Researcher: The target is Doc, the death on curing toxin, from Xanthomonadaceae: MAAMRVVIDPGYERAVAAALDLLIDQDALLAAERLLERALRFLPALLAQFPRAGRDSIARNPASDKVSMAVEHLHALLGDDIELREYLLDDYLALYAIRHETVTLLTLRHHRQSGFALVT

The starting nanobody is: QVQLVESGGGVVQPGRSLRLSCAASGFTSFGYPMGWYRQAPGKQRELVASIGLLGSEINYADSVKGRFTISRDNSKNTMYLQMNSLKPEDTAVYYCAKGLRFNTMRFDYWGQGTQVTVSS

A model of the two together, with the target as the first chain:
Amino acid sequence: MAAMRVVIDPGYERAVAAALDLLIDQDALLAAERLLERALRFLPALLAQFPRAGRDSIARNPASDKVSMAVEHLHALLGDDIELREYLLDDYLALYAIRHETVTLLTLRHHRQSGFALVT
Amino acid sequence: QVQLVESGGGVVQPGRSLRLSCAASGFTSFGYPMGWYRQAPGKQRELVASIGLLGSEINYADSVKGRFTISRDNSKNTMYLQMNSLKPEDTAVYYCAKGLRFNTMRFDYWGQGTQVTVSS
């Protein structure tokens, strides 16, 4: 069979745009160009050919209320036959779903925050 | 150095079609907001169409909706404006524009313009 259909959710696009503008505000232009290429060109092309390149996010880390609500929303829209995965792009995690012959890129989050900022 | 070069302008009869192209050089135009503006003699420059990240957030001036289509080919670093059903009031110099930010449709680089003339 041919490559999977890849769909970009508006939430993914908005999350990528927000991350890019934050990097530009920090004068991290090299990081911004890298994120742009990896999130919007590399990853969609990769997932079209290798939809399971990311890790199974639900089985390993079910913790976030925001992720749980997104999963429930997706199940309500698409049924229970969805498979959620995440792919690490440097400091970011891309969340995506697989259902039938379609991969949907859902959102992008920073993989982790500064440890000192969280402690204080 | 960013340069934007428009092409595809010309003189056509009412009801005909033209396709404008905007080739970007210097920085990649991939993903950045881009747009087409036009200026008729004695009038202010007005937005015709704009396109955002991955071809999302497409906007058209009311006067061109249904007749004009903006698109981009990121592999060629090029944006297009397909202009169908041209009218004499579409006569203007058409300018390509590119932004440096992803959170707004603000444009920082401009091309030199290409003349479109629609007349009998």

How does it sit?

Modeller: Every structure and outcome here is predicted, with no binding measured. In the binder's CDR2, Leu53 and Leu54 cover target Ile8, Glu13 and Leu40, while Ser56 hydrogen bonds to Glu13. In CDR3, Phe102 lies against target Ala17, Leu20, Ile24 and Leu36. The backbones of binder Phe102 and Asn103 hydrogen bond to target Asp21, and neighbouring Arg101 forms a salt bridge with target Asp25. Phe30 in CDR1 meets target Leu36 and Arg41.

Researcher: What does the first trial, T28D+F30H+L54W+S56A, do to the binder?

Modeller: It is predicted to be harmful. No reliable pose emerges. Ala56 lacks the hydroxyl that bonded to target Glu13, and His30 is more polar than the phenylalanine beside target Leu36, but no swap can be blamed individually.

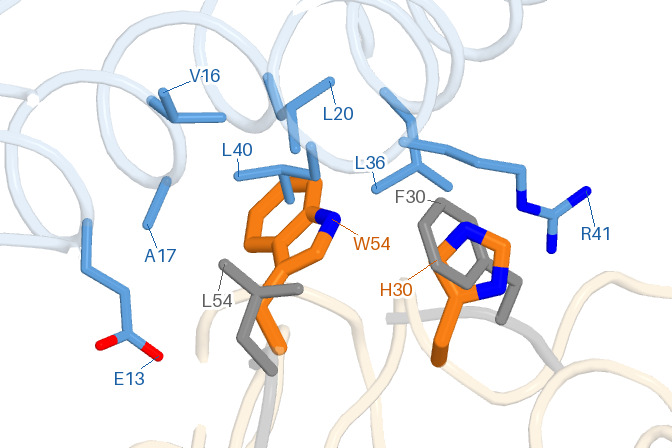
L54W and F30H are overlaid on the earlier pose, with old side chains gray, new ones orange, and target residues including Leu36, Leu40 and Arg41 blue. Dashes in these pictures mark polar contacts in a single prediction; the description keeps to bonds found in a majority of the models.

Researcher: What about F102I in CDR3?

Modeller: It comes out behind the starting design in the prediction, and its placement is uncertain. Isoleucine is still hydrophobic, but may cover less of the patch around target Leu20 and Ile24 than the ring does.

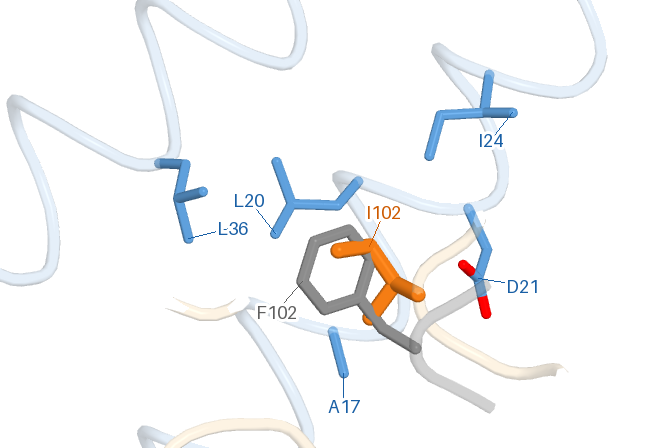
F102I is shown with target Ala17, Leu20, Asp21, Ile24 and Leu36.

Researcher: And E57I in CDR2?

Modeller: This is predicted to strengthen binding greatly, and becomes the working design. Binder Glu57 had no lasting contact, whereas Ile57 rests against target Pro10, Glu13 and Arg14 and hydrogen bonds to Glu13 through its backbone. Binder Gly55 gains such a bond too, though some contacts elsewhere go. Removing a negative charge near Glu13 while adding nonpolar surface probably lets the loop settle.

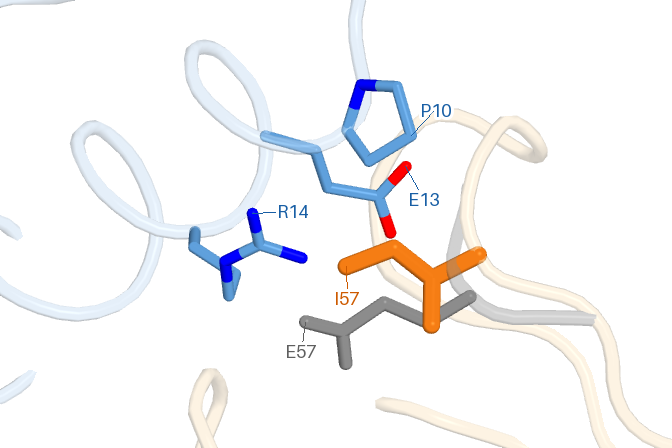
E57I appears with target Pro10, Glu13 and Arg14, the old binder laid onto the new pose.

Researcher: How does S56D fare next door?

Modeller: It is predicted to destabilize the complex. Ser56 touched target Ile8 and hydrogen bonded to Glu13; aspartate instead puts a negative charge near that glutamate. Repulsion plausibly explains why the pose shifts and binder Leu53 loses its own backbone bond to Glu13.

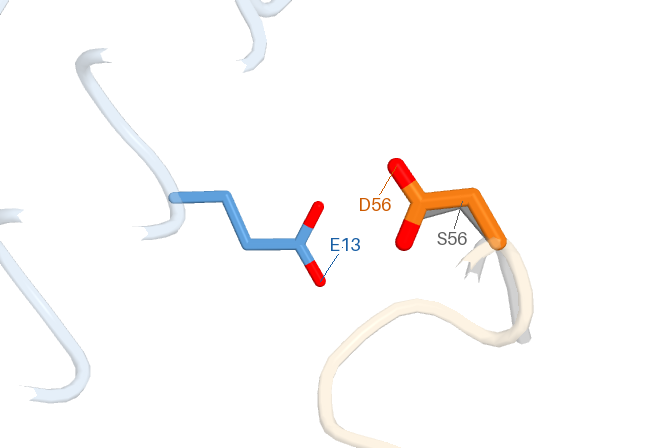
S56D appears beside target Glu13, the old binder laid onto the new pose.

Researcher: What happens with F30W+L54H+S56L+F102A?

Modeller: That falls far behind in the prediction, with no dependable pose. Ala102 removes the ring lying against target Leu20 and Ile24, and His54 brings polarity where leucine met target Ile8 and Leu40. Either could matter, but this trial cannot separate the swaps.

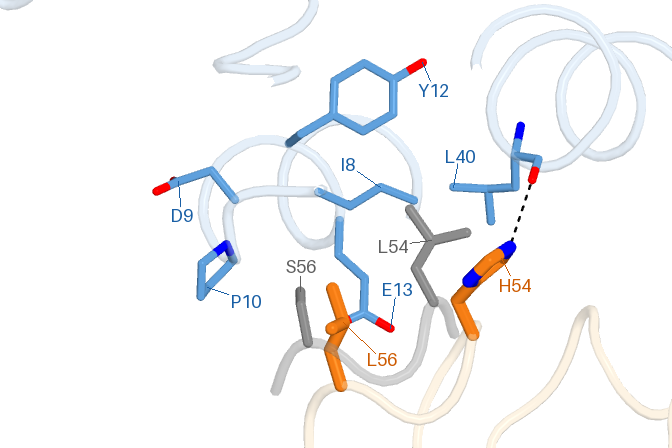
L54H and S56L are shown near target Ile8, Tyr12, Glu13 and Leu40.

Researcher: And G52H, in CDR2?

Modeller: Binding is predicted to weaken. Gly52 only grazed target Glu13, and histidine finds no stable partner. Neighbouring Leu53 loses its backbone bond to Glu13 and its contact with target Val16, suggesting that the added bulk disturbs the loop.

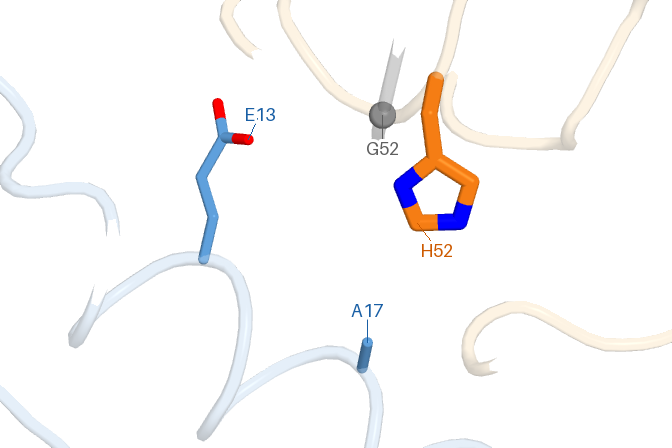
G52H is shown with target Glu13 and Ala17.

Researcher: What does F102V do?

Modeller: It is predicted to be very harmful, and the binder cannot be placed with confidence. Valine is probably too short to replace a ring that spans the target helix from Ala17 to Ile24.

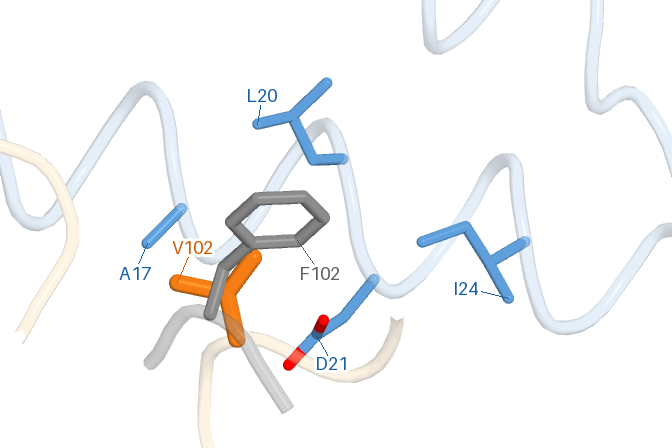
F102V appears with target Ala17, Leu20, Asp21 and Ile24.

Researcher: How about G31L+L53F+S56T+I57T?

Modeller: The set is predicted to destabilize the complex severely. Thr57 makes the side chain facing target Pro10 and Arg14 smaller and more polar, while the other swaps add bulk. Without a trustworthy pose, the cause remains open.

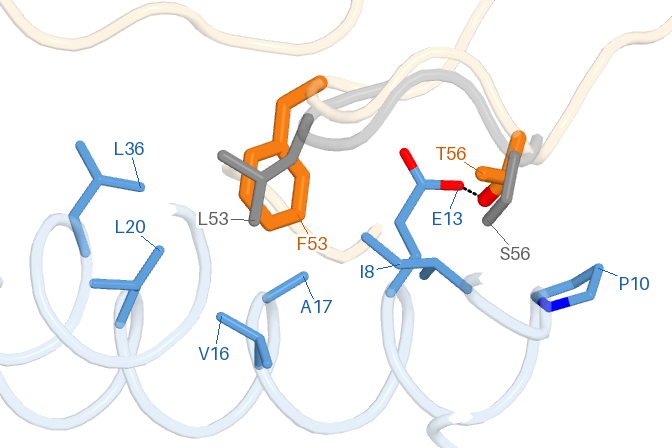
L53F and S56T are drawn near target Ile8, Glu13, Val16 and Ala17.

Researcher: And L54W by itself?

Modeller: It comes out far behind in the prediction, leaving the pose unresolved. Binder Leu54 fits among target Ile8, Tyr12, Glu13 and Leu40, and tryptophan's double ring may be too large for that space.

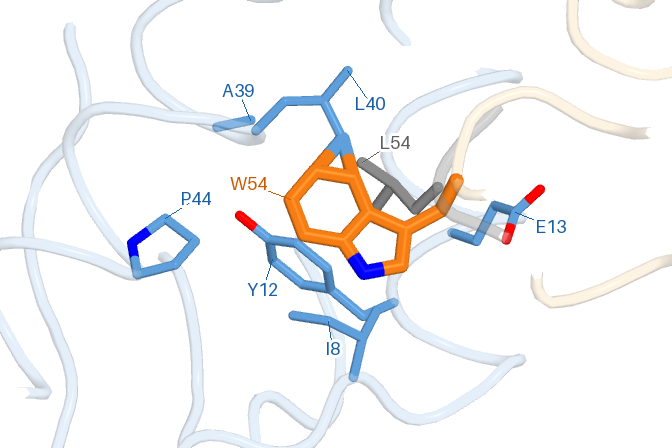
L54W is shown among target Ile8, Tyr12, Glu13 and Leu40.

Researcher: What comes of T28L+L54Y+S56N+N103H?

Modeller: Together they are predicted to weaken binding. There are new contacts: binder Leu28 reaches target Glu33, Tyr54 hydrogen bonds to the backbone of target Ala39, and His103 adds a bond to target Asp21. However, Asn56 trades serine's bonds with target Glu13 for bonding to the backbone of target Ile8, and binder Gly55 also lets go of Glu13. Those losses may outweigh the gains.

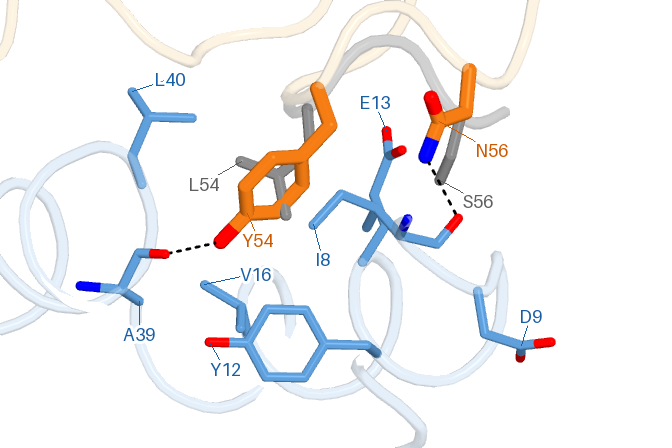
L54Y and S56N appear with target Ile8, Glu13, Ala39 and Leu40.

Researcher: What about L100K in CDR3?

Modeller: It is predicted to be helpful, and joins E57I in the working design. Neither side chain touches the target consistently, so contacts do not explain this. Lysine may suit an exposed position, or complement the negative charge of target Asp21 and Asp25 from a distance.

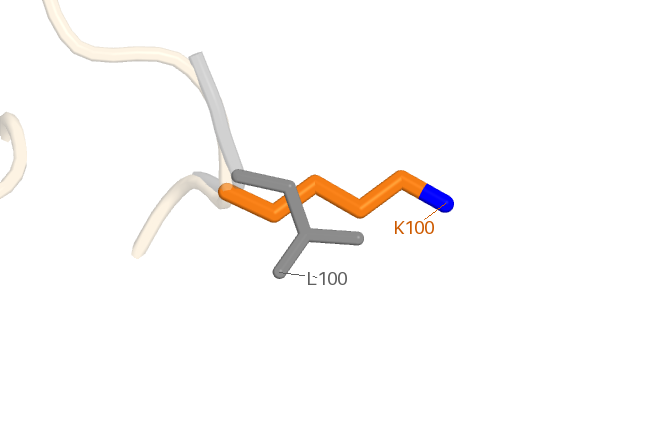
L100K is shown with no target residue near enough to draw.

Researcher: And R101K beside it?

Modeller: That comes out behind in the prediction. Lysine keeps arginine's contact with target Asp21 and salt bridge to Asp25, so the local contacts offer no explanation. Farther away, binder Leu53 loses target Ala17 and binder Asn74 loses target Leu40. Arginine's broader charged group may seat the binder better.

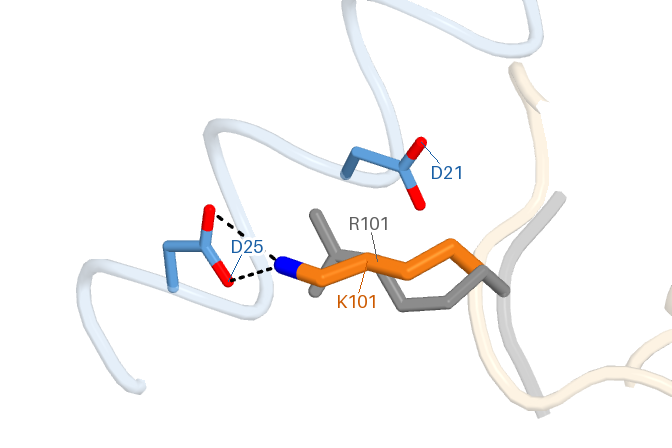
R101K is drawn with target Asp21 and Asp25.

Researcher: How does F102I fare in this working design?

Modeller: It is predicted to weaken binding sharply. Ile102 keeps target Ala17, Leu20 and Asp21 but no longer reaches Ile24. Binder Phe30 picks up target Ile24 and Ala32 while leaving Leu36, and binder Gly55 loses its bond to target Glu13. Removing the ring seems to affect the other loops too.

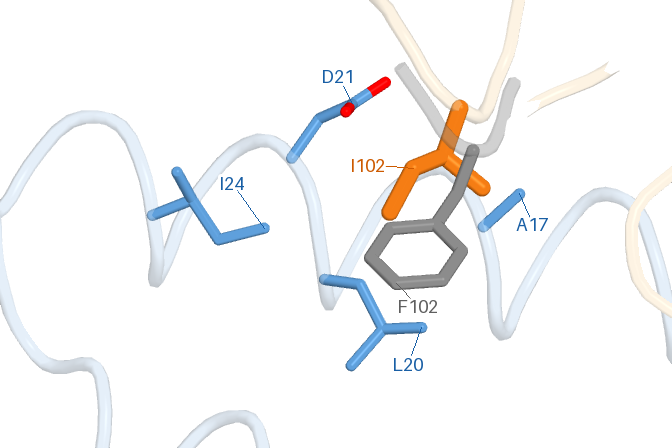
F102I appears against target Ala17, Leu20, Asp21 and Ile24.

Researcher: And L53F alone?

Modeller: It is predicted to be harmless, about level with the working design, and is not kept. Phenylalanine retains leucine's contacts with target Glu13, Val16, Ala17 and Leu20, and extends to Leu36. This largely nonpolar surface apparently accommodates either side chain.

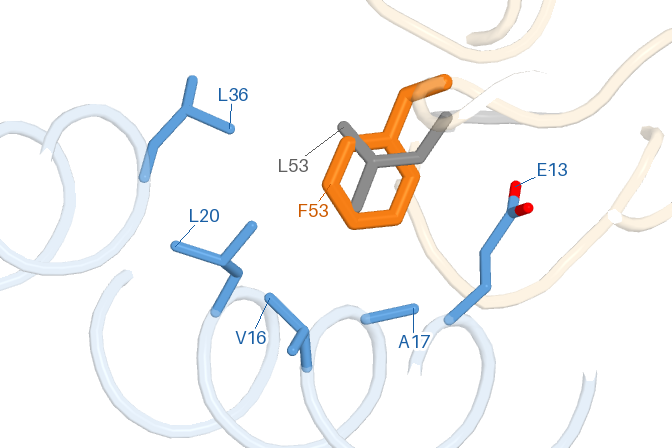
L53F is shown with target Glu13, Val16, Ala17, Leu20 and Leu36.

Researcher: What does N103S do in CDR3?

Modeller: It is predicted to destabilize the complex greatly. Asn103 lay against target Ala17 and Ala18, its backbone bonded to Asp21. The smaller serine may support that arrangement less well, but its pose is too uncertain to tell.

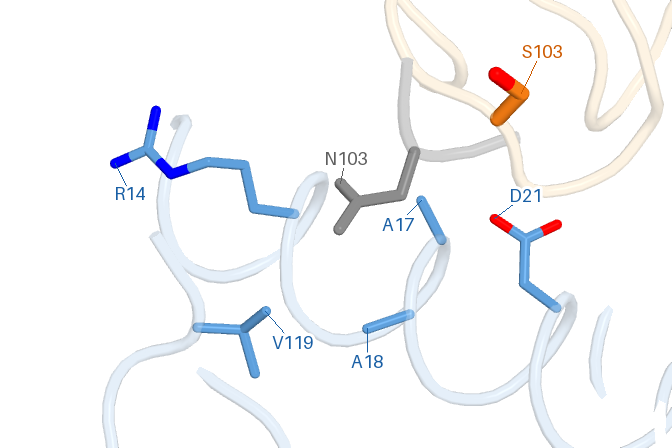
N103S is overlaid on the earlier pose, near target Arg14, Ala17, Ala18 and Asp21.

Researcher: What about L53F+S56L+F102I+N103S?

Modeller: This comes out ahead in the prediction, and all four swaps enter the working design. Phe53 adds target Leu40. Leu56 gives up serine's side-chain bond but keeps the backbone bond to target Glu13 and lies along Ile8 and Pro10. Ser103 adds a hydrogen bond to target Asp21. Ile102 again loses target Ile24, which binder Phe30 takes up.

Singly, F102I and N103S are predicted to be very harmful and L53F neutral, so the swaps appear to depend on one another. S56L has no trial of its own and cannot take sole credit.

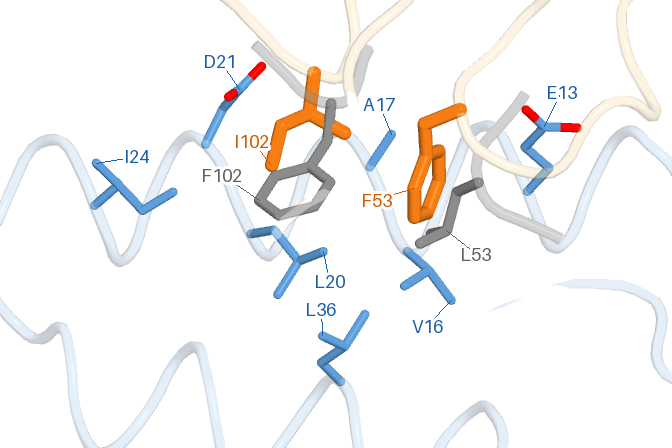
L53F and F102I appear along target Glu13, Val16, Ala17, Leu20, Asp21 and Ile24.

Researcher: And Y32S+G52S+L56S+I57S?

Modeller: The prediction is essentially unchanged, so the working design stays. Ser57 only brushes target Pro10 and Glu13, Ser32 loses a faint contact with target Ile24, and binder Phe53 leaves target Val16 and Leu20. Meanwhile, the hydroxyls of binder Ser52 and Ser56 bond to Glu13. Polar bonding may offset the lost nonpolar contact.

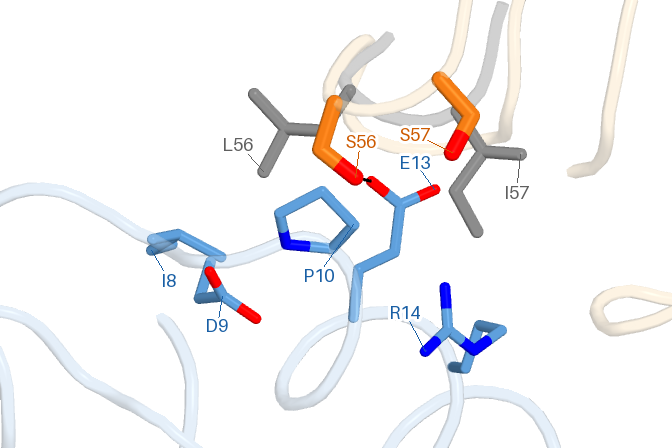
L56S and I57S are drawn with target Ile8, Pro10, Glu13 and Arg14.

Researcher: What happens with I102R?

Modeller: It is predicted to be very harmful. Arginine forms a salt bridge with target Asp21, but isoleucine's contacts with target Ala17 and Leu20 disappear, along with the backbone bond to Asp21, and the binder sits differently. A charge pair seems a poor substitute for covering that hydrophobic patch.

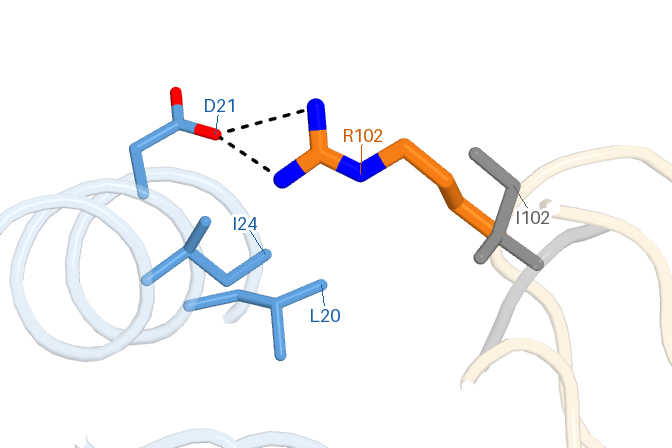
I102R appears with target Leu20, Asp21 and Ile24, the old binder laid onto the new pose.

Researcher: Which design is best overall?

Modeller: The one carrying L53F+S56L+E57I+L100K+F102I+N103S. It comes out far ahead of the start in the prediction, with moderate confidence in its interface. Its sequence is: QVQLVESGGGVVQPGRSLRLSCAASGFTSFGYPMGWYRQAPGKQRELVASIGFLGLIINYADSVKGRFTISRDNSKNTMYLQMNSLKPEDTAVYYCAKGKRISTMRFDYWGQGTQVTVSS

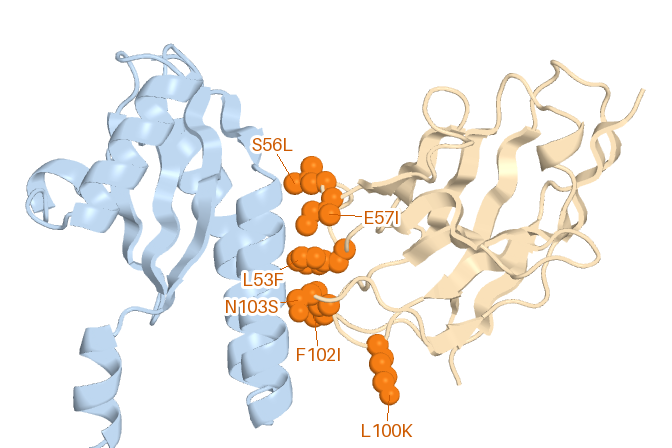
The final complex shows the target pale blue and the binder pale orange, with side chains that differ from the start as orange spheres.

Researcher: So what does this target want from a binder?

Modeller: The predictions favor nonpolar cover along the target helix from Pro10 to Ile24, with binder backbone hydrogen bonds to target Glu13 and Asp21.

In CDR2, they favor leucine or phenylalanine at 53, leucine at 54 and isoleucine at 57, the clearest single gain. Position 56 takes serine or leucine depending on its company, and a serine-rich loop bonding to target Glu13 can hold level. In CDR1, Phe30 covers target Leu20, Ile24 and Leu36.

In CDR3, they favor lysine at 100, arginine at 101 facing the target's aspartates, and a sizeable hydrophobic side chain at 102. Phenylalanine at 102 and asparagine at 103 beat every single replacement tried; isoleucine and serine come out ahead only together, alongside L53F+S56L.

They disfavor negative charge at binder positions 56 and 57, histidine at 52, tryptophan at 54, and valine or arginine at 102. A new hydrogen bond or salt bridge is best weighed against what the rest of the interface gives up.